# Designing a minibinder for a Vibrio splendidus phage tail protein

The target is a phage tail protein from Vibrio splendidus, or possibly one domain of it. The binding site consists mostly of strands, bordered by loops and a helical stretch. The binder has 94 residues.

Target sequence: MAVITIAGEQLIARKQQAKQPLVIREFVLAYVPNLDPLIPPRRDQSLPTSGQIVFRSAPTRSACVNGNEVVYSLILDNTVGNFQFNWLGLVSEEGVLISANHMVVQS

Starting binder: QKIKGKKLKFEDDDDDGFTILGIYLIELYDDDDYNAYATLYIEAEYKGKKYTFKTTVYDKSPYFIAVLNFKDENGNIIIKVLMLSKEFLEKLKQ

Backbone model:
């Protein structure tokens, strides 16, 4: 279950007022112990702890859809190693956590 | 169960062979503490193979995040994050 954070919402509003684009710097993947994927993330959260973060990378691609929708892509091949994650977030170029997503553990 | 939806057309469909074939609203939930959820059924094609997803998005933000994660035929992990406008979600409700 995914949310836009309060900080993300505020950043989007500032970008719109300044007529500047929203730019995503990275995906953050984490393993958060005892995470229930059916409970939505808190909108006031920050990044998981550094010990919980298992992977960070710039998006592999982004593409505009219908002028108003965007797709951000991350592609991980076998060279990135073996890890589990149940949390995903997008971080802006300003370092703002824009969104958070709880998911069933992935490998 | 009644499925409502629209096919999204990418203006730029040459990136990595990913196409959204359709997004369908299959469930709405709203409770007394201002939580509103929409459950989406999403059909996509990636490099000639079809994938389907069921994901839940929050109805109370200016953008809605749908996370699609799957493995391709080579075992690569593919994560697609859709940032959907509120206008798009409202059209699905109609």
């Amino acid at each position: 279950m995914a949310v836009i954070t309060i900080a993300g919402e505020q950043l989007i509003a500032r970008k719109q007022q300044a007529k500047q684009p929203l730019v995503i710097r990275e995906f953050v993947l984490a393993y958060v112990p005892n995470l229930d994927p059916l409970i939505p993330p808190r909108r006031d959260q920050s990044l998981p702890t550094s010990g919980q973060i298992v992977f960070r990378s710039a998006p592999t691609r982004s593409a505009c859809v219908n002028g108003n929708e965007v797709v951000y892509s991350l592609i991980l091949d076998n060279t990135v190693g073996n890890f589990q994650f149940n949390w995903l977030g997008l971080v802006s170029e300003e370092g703002v956590l824009i969104s958070a997503n709880h998911m069933v553990v992935q490998s | 169960q009644k499925i409502k939806g629209k096919k999204l057309k990418f203006e730029d469909d040459d990136d990595d062979g990913f196409t959204i074939l359709g997004i369908y609203l299959i469930e709405l939930y709203d409770d007394d503490d201002y939580n509103a959820y929409a459950t989406l059924y999403i059909e996509a094609e990636y490099k000639g193979k079809k994938y389907t997803f069921k994901t839940t998005v929050y109805d109370k933000s200016p953008y809605f995040i749908a996370v699609l994660n799957f493995k391709d035929e080579n075992g690569n992990i593919i994560i697609k994050v859709l940032m959907l406008s509120k206008e798009f979600l409202e059209k699905l409700k109609q």

All structures and outcomes here are computed predictions, unverified by experiment. Each trial edits the best design so far, called the parent.

## Trial 1

Estimate whether T56F, in binder strand 4, improves, impairs or maintains binding.

Result: Likely maintains it, by prediction. Threonine and phenylalanine both rest against target M1, so the larger ring finds no new partner. Elsewhere, binder E11 loses its hold on target N66 and G67. The starting design remains the parent.

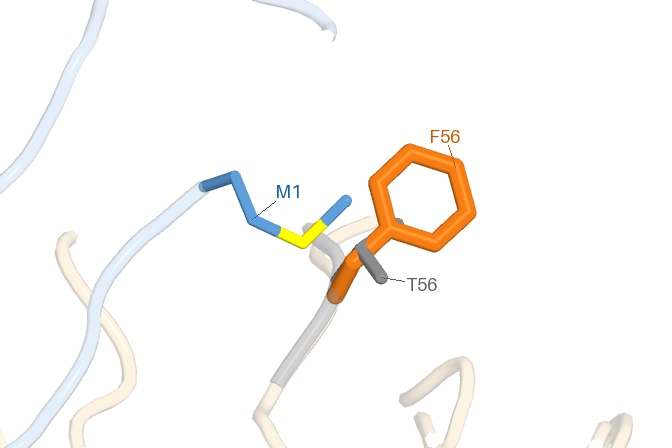
T56F beside target M1, with the old side chain gray, the new one orange and target residues blue. Only one of the repeated predictions is pictured each time, with dashes for its possible hydrogen bonds; the discussion ignores those that don't recur across predictions.

## Trial 2

Would the K9R, D15E and M83E variant bind more weakly than the parent, or more strongly?

Result: Probably neither; predicted binding is roughly equal. Neither new loop residue, R9 or E15, holds a steady contact, whereas binder D15 lay against target R61. In strand 6, E83 gives up methionine's contact with target L22 but keeps the backbone bond to V70 and adds a hydrogen bond to Y72. Gains may offset losses, and the parent stays.

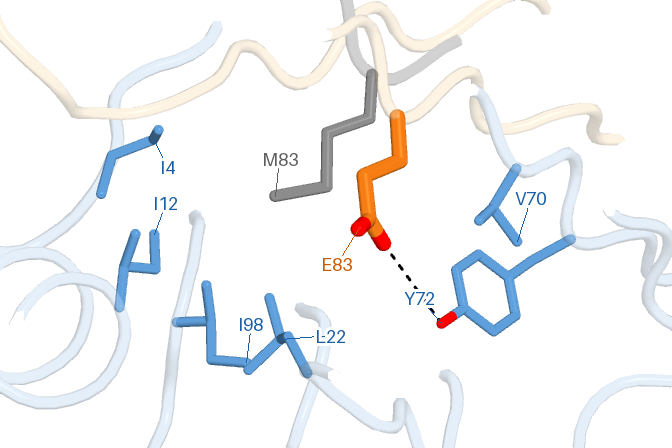
M83E with target I4, I12, L22, V70, Y72 and I98.

## Trial 3

Consider I65T in strand 5 with V81F and M83Y in strand 6. Do they raise, lower or preserve binding?

Result: They lower predicted binding and are dropped. The smaller, polar T65 keeps target I4 but loses A2 and S99. F81 adds contacts with target Y72 and S99, while Y83 trades L22 and Y72 for I4 and I12. Lost hydrophobic cover or crowding by the rings could be responsible.

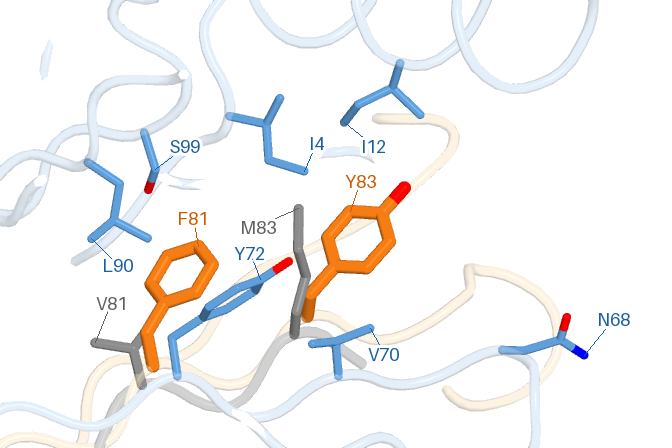
V81F and M83Y among target I4, I12, V70, Y72, L90 and S99.

## Trial 4

True or false: the loop variant D12Y binds less tightly than the parent.

Result: False; it is predicted to bind far more tightly. Aspartate only grazes target C64, whereas tyrosine lies against target V65 and V71. Binder D16 also gains a salt bridge to target R61, and binder D14 moves against it. The ring probably covers a greasy patch that a carboxylate suits poorly, settling the loop. D12Y is carried forward.

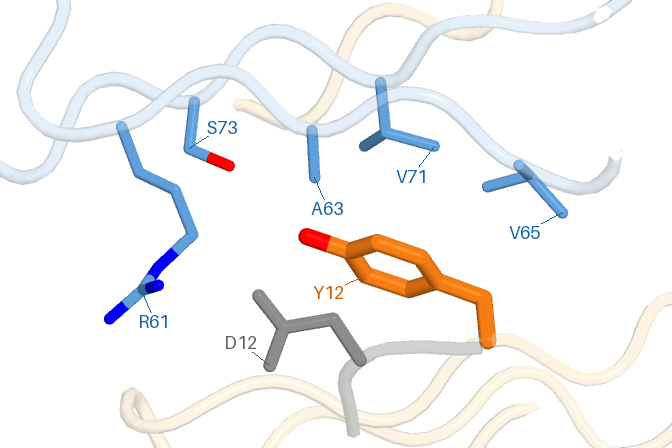
D12Y near target R61, A63, V65, V71 and S73, with the old binder overlaid on the new pose.

## Trial 5

Could you help me understand how Y63K, in strand 5, affects recognition of the target?

Result: Predicted recognition looks essentially the same. Lysine loses tyrosine's hydrogen bond to target Q16 but still meets I4 and I12, its long carbon chain perhaps standing in for the ring. The parent keeps Y63.

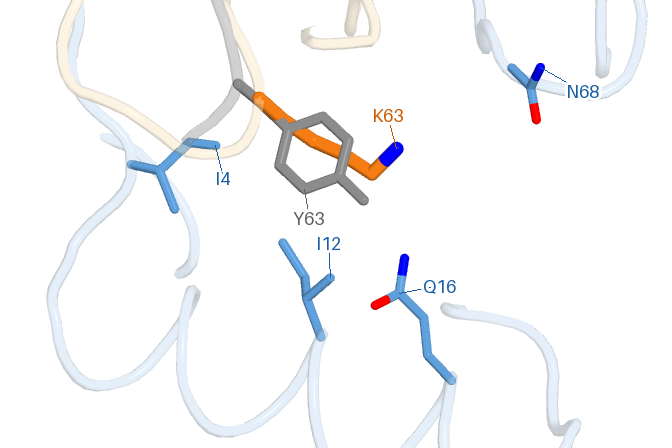
Y63K with target I4, I12, Q16 and N68.

## Trial 6

Is it true that N69L, in strand 5, would leave binding unaffected?

Result: Yes, predicted binding is essentially unaffected. Asparagine's hydrogen bond to target Q106 gives way to leucine packing against F85, M103 and Q106, while binder I79 loses target F85. The exchange seems even, and N69 stays.

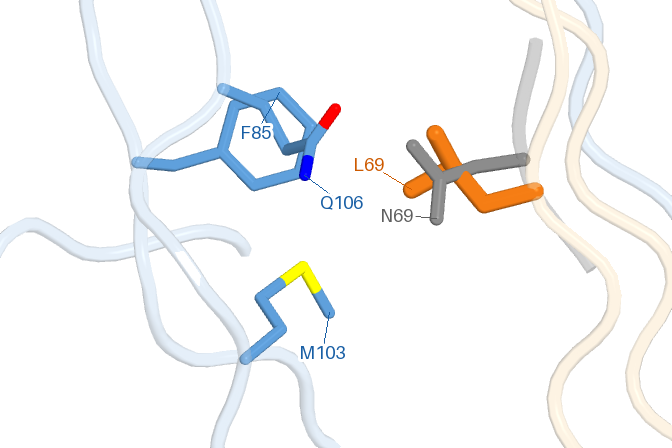
N69L beside target F85, M103 and Q106.

## Trial 7

Estimate whether P62K in a loop, K71I in strand 5 and I77F in strand 6 together improve, impair or maintain binding.

Result: They likely impair it, with a large predicted drop. K62 loses proline's contact with target E9, and I71 cannot make lysine's hydrogen bond to the target S107 backbone. F77 gains packing on target L76, F85 and Q106, but binder N69 and I79 lose Q106 and F85 respectively, suggesting that the ring displaces them. Blame cannot be divided, and none is kept.

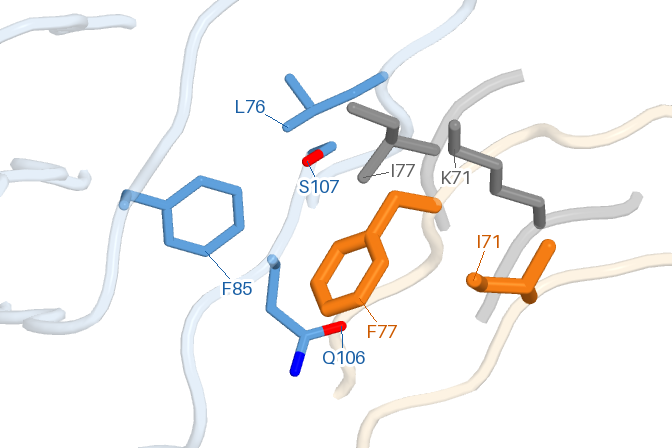
I77F and K71I with target L76, F85, Q106 and S107.

## Trial 8

Would D15P in a loop, with I78S and L82W in strand 6, weaken or strengthen binding?

Result: Much weaker binding is predicted, so the parent stays. The small, polar S78 largely lets go of target I75, and W82 reaches only target V71, as leucine does. P15 moves against target R61, but binder D14 leaves it, and binder F10 loses V71. Uncovering I75, crowding by tryptophan or stiffening the loop could each contribute.

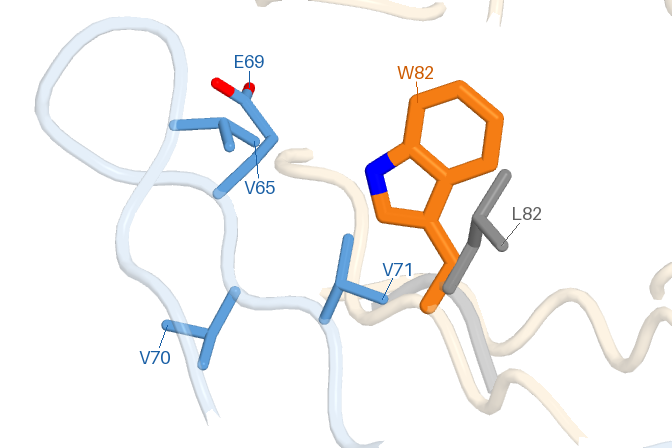
L82W with target V65, E69, V70 and V71.

## Trial 9

Consider Y58F, in strand 4. Does it raise, lower or preserve binding?

Result: It preserves predicted binding. Either ring sits against target V3, suggesting that the hydroxyl adds little. The parent is unchanged.

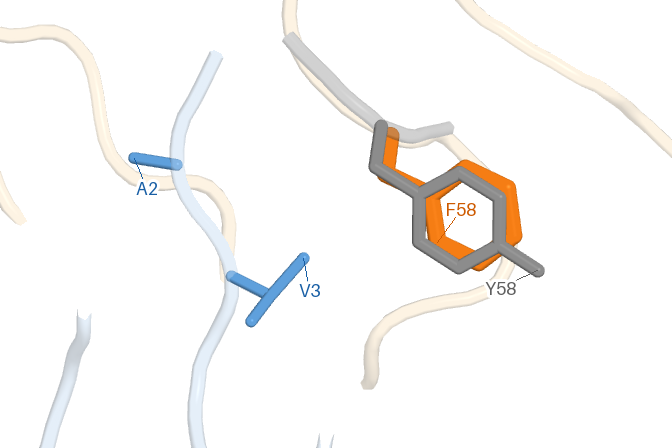
Y58F beside target A2 and V3.

## Trial 10

True or false: the loop variant S61T binds less tightly than the parent.

Result: False; predicted binding is roughly equal. Serine only brushes target V3 and I4, while threonine, with its extra methyl, rests on I4 and R43. The closer fit brings no clear gain, and the parent stays.

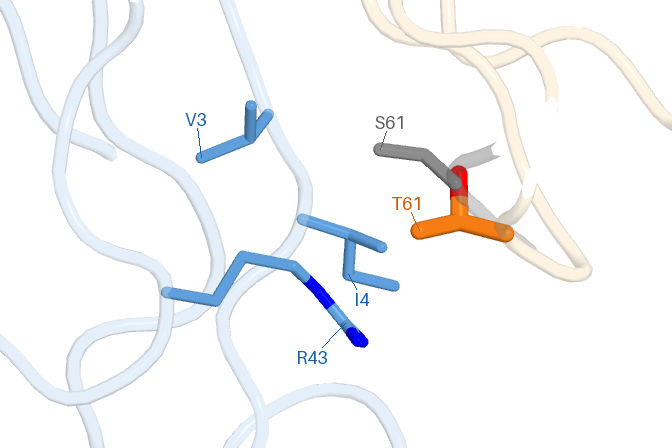
S61T near target V3, I4 and R43.

## Trial 11

How do Y12F in a loop, I65Y in strand 5 and I77V in strand 6 affect recognition?

Result: Predicted recognition suffers greatly, and all are dropped. F12 keeps target V65 and V71 and adds A63, while V77 keeps the backbone bond to target L76. Y65 loses its packing on target A2, and binder T56 and Y58 form backbone bonds to that residue. Binder D14 and D16 lose target R61 and I75 respectively. The bulky Y65 may shift the interface, but no trial isolates it.

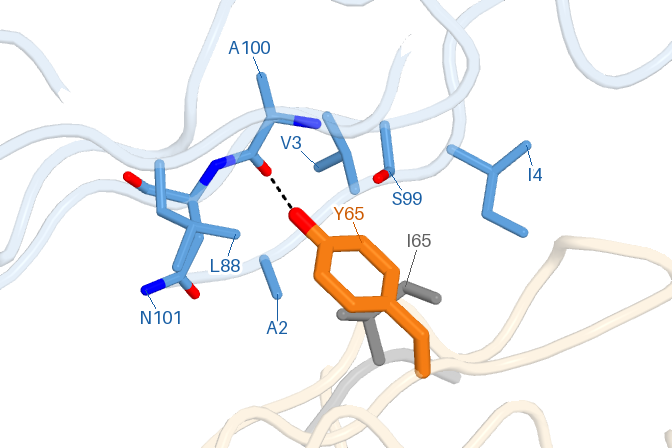
I65Y among target A2, V3, I4, L88, S99 and N101.

## Trial 12

Is it true that Y37F, in strand 3, would leave binding unaffected?

Result: Yes, the prediction hardly changes. Tyrosine touches target M1 and P40, whereas phenylalanine holds no steady contact, so these contacts appear dispensable. The parent retains Y37.

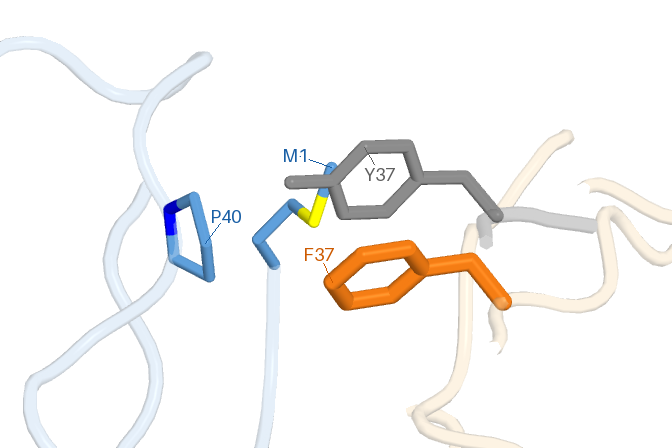
Y37F with target M1 and P40.

## Trial 13

Estimate whether I79T, in strand 6, improves, impairs or maintains binding.

Result: Likely impairs it, by prediction. Isoleucine nestles among target F27, L29, L74, F85 and L88. Threonine keeps the backbone bond to target L74, but its side chain reaches only L88. It probably underfills this hydrophobic pocket and puts a hydroxyl in oily surroundings. I79 stays.

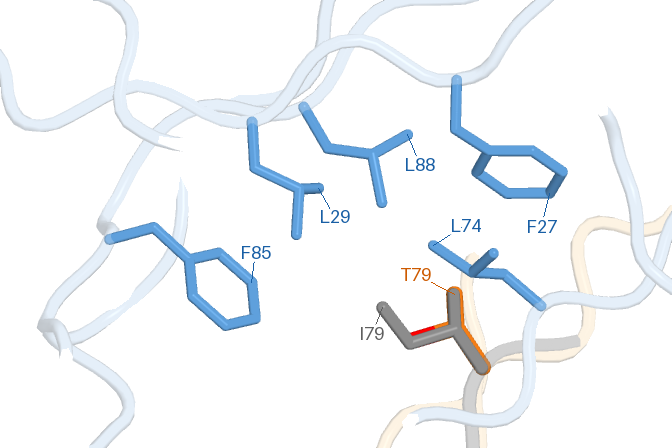
I79T among target F27, L29, L74, F85 and L88.

## Trial 14

Would Y58F in strand 4, with S61T and P62S in the following loop, weaken or strengthen binding?

Result: Stronger binding is predicted. F58 keeps target V3 and adds R43, and T61 rests on target I4 and R43. Proline merely leans on target E9, whereas serine hydrogen-bonds to it through both its hydroxyl and the backbone NH that proline lacks. Y58F and S61T are each neutral alone, which points to P62S, though it may need the others. All three are carried forward.

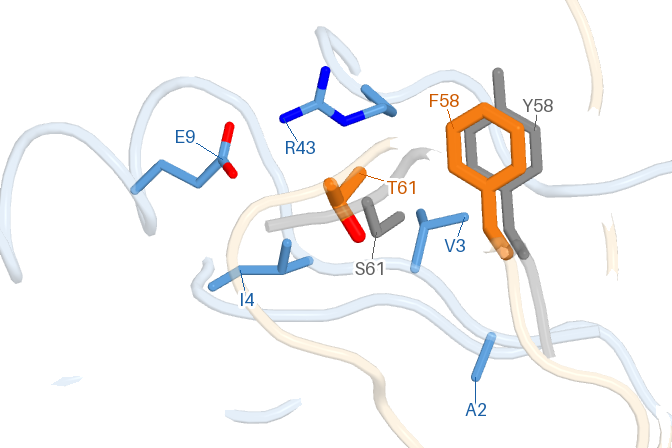
Y58F and S61T with target A2, V3, I4, E9 and R43.

## Trial 15

Consider I65L and V67I in strand 5 with K80L in strand 6. Do they raise, lower or preserve binding?

Result: They lower predicted binding and are dropped. L65 loses target V3, while I67 keeps target N101 and adds A2. L80 still meets target V71 but gives up lysine's packing and hydrogen bond with S73. Either that loss or a poorer fit along strand 5 could explain the decline.

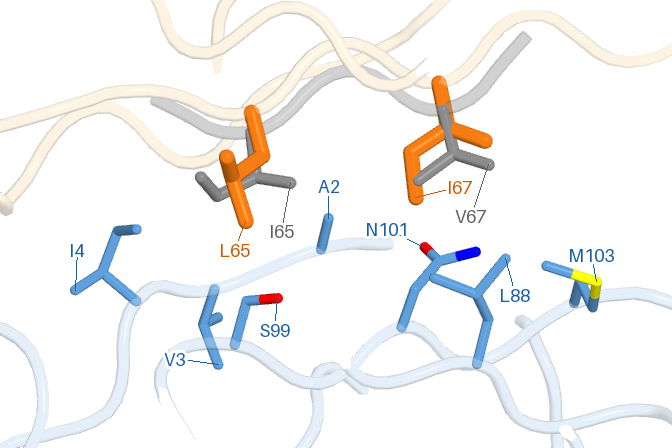
I65L and V67I near target A2, V3, I4, S99 and N101.

## Trial 16

True or false: with D14E in a loop and N76L and K80G in strand 6, the binder holds less tightly than the parent.

Result: True; it is predicted to bind far less tightly. E14 leaves target R61. The binder's new L76 gains packing on target I75 and L76 but loses asparagine's hydrogen bond to the N78 backbone. G80, lacking a side chain, gives up target V71 and the bond to S73, and may also loosen the strand. Their shares are unknown, and none is kept.

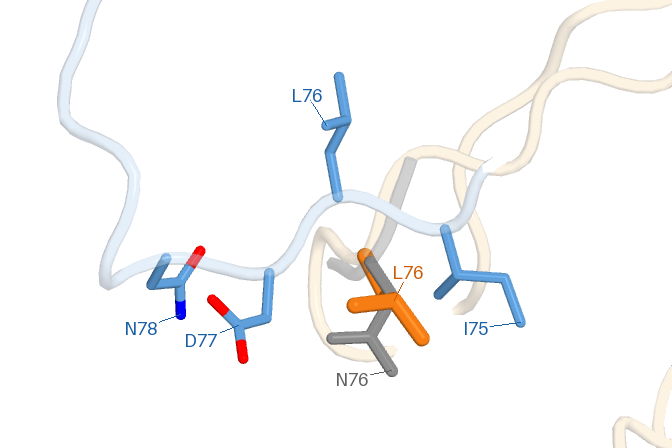
N76L beside target I75, L76, D77 and N78.

## Trial 17

What do D14E in a loop, K71E in strand 5 and I78R in strand 6 do to recognition?

Result: Predicted recognition suffers. The longer E14 only skims target R61, and binder D16 loses its salt bridge there. E71 cannot donate lysine's hydrogen bond to the target S107 backbone, while R78 still lies against target I75. The lost polar links plausibly matter, though no edit is isolated. The parent stays.

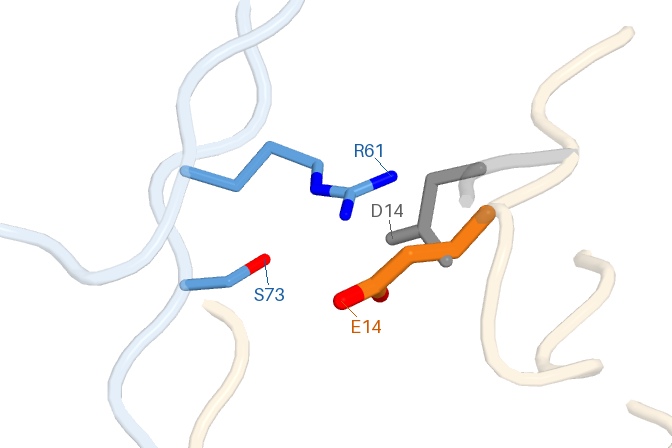
D14E near target R61 and S73.

## The final design

The best design comes from trial 14 and carries D12Y, Y58F, S61T and P62S. It has a confidently modelled interface and is predicted to bind far better than the start.

Final binder: QKIKGKKLKFEYDDDDGFTILGIYLIELYDDDDYNAYATLYIEAEYKGKKYTFKTTVFDKTSYFIAVLNFKDENGNIIIKVLMLSKEFLEKLKQ

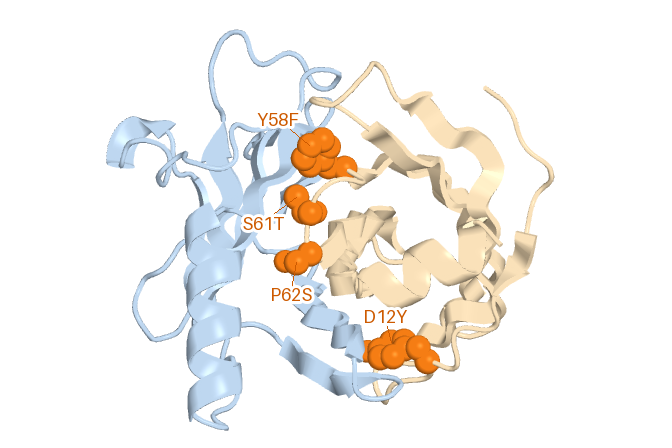
The final complex, with the target pale blue, the binder pale orange and side chains that differ from the start as orange spheres.

## What this target wants

The predictions favor pairing binder strand 6 with the target backbone from V70 to L76. Single edits give the clearest advice: a hydrophobic side chain such as isoleucine at binder 79, filling the pocket around target F27, L74 and L88, and tyrosine at binder 12, covering target V65 and V71.

Combined edits suggest, less firmly, serine at binder 62 for target E9, alongside F58 and T61. They also favor keeping isoleucine at 65 and 78, aspartates at 14 and 16 near target R61, and the hydrogen-bond donors K71, N76 and K80. Binder positions 37, 56, 63 and 69 tolerate the substitutions tried.

Avoid a small polar residue at binder 79 or aspartate at 12. Be wary of larger rings at 65, 77, 81 and 82, each seen only in combinations predicted to bind worse.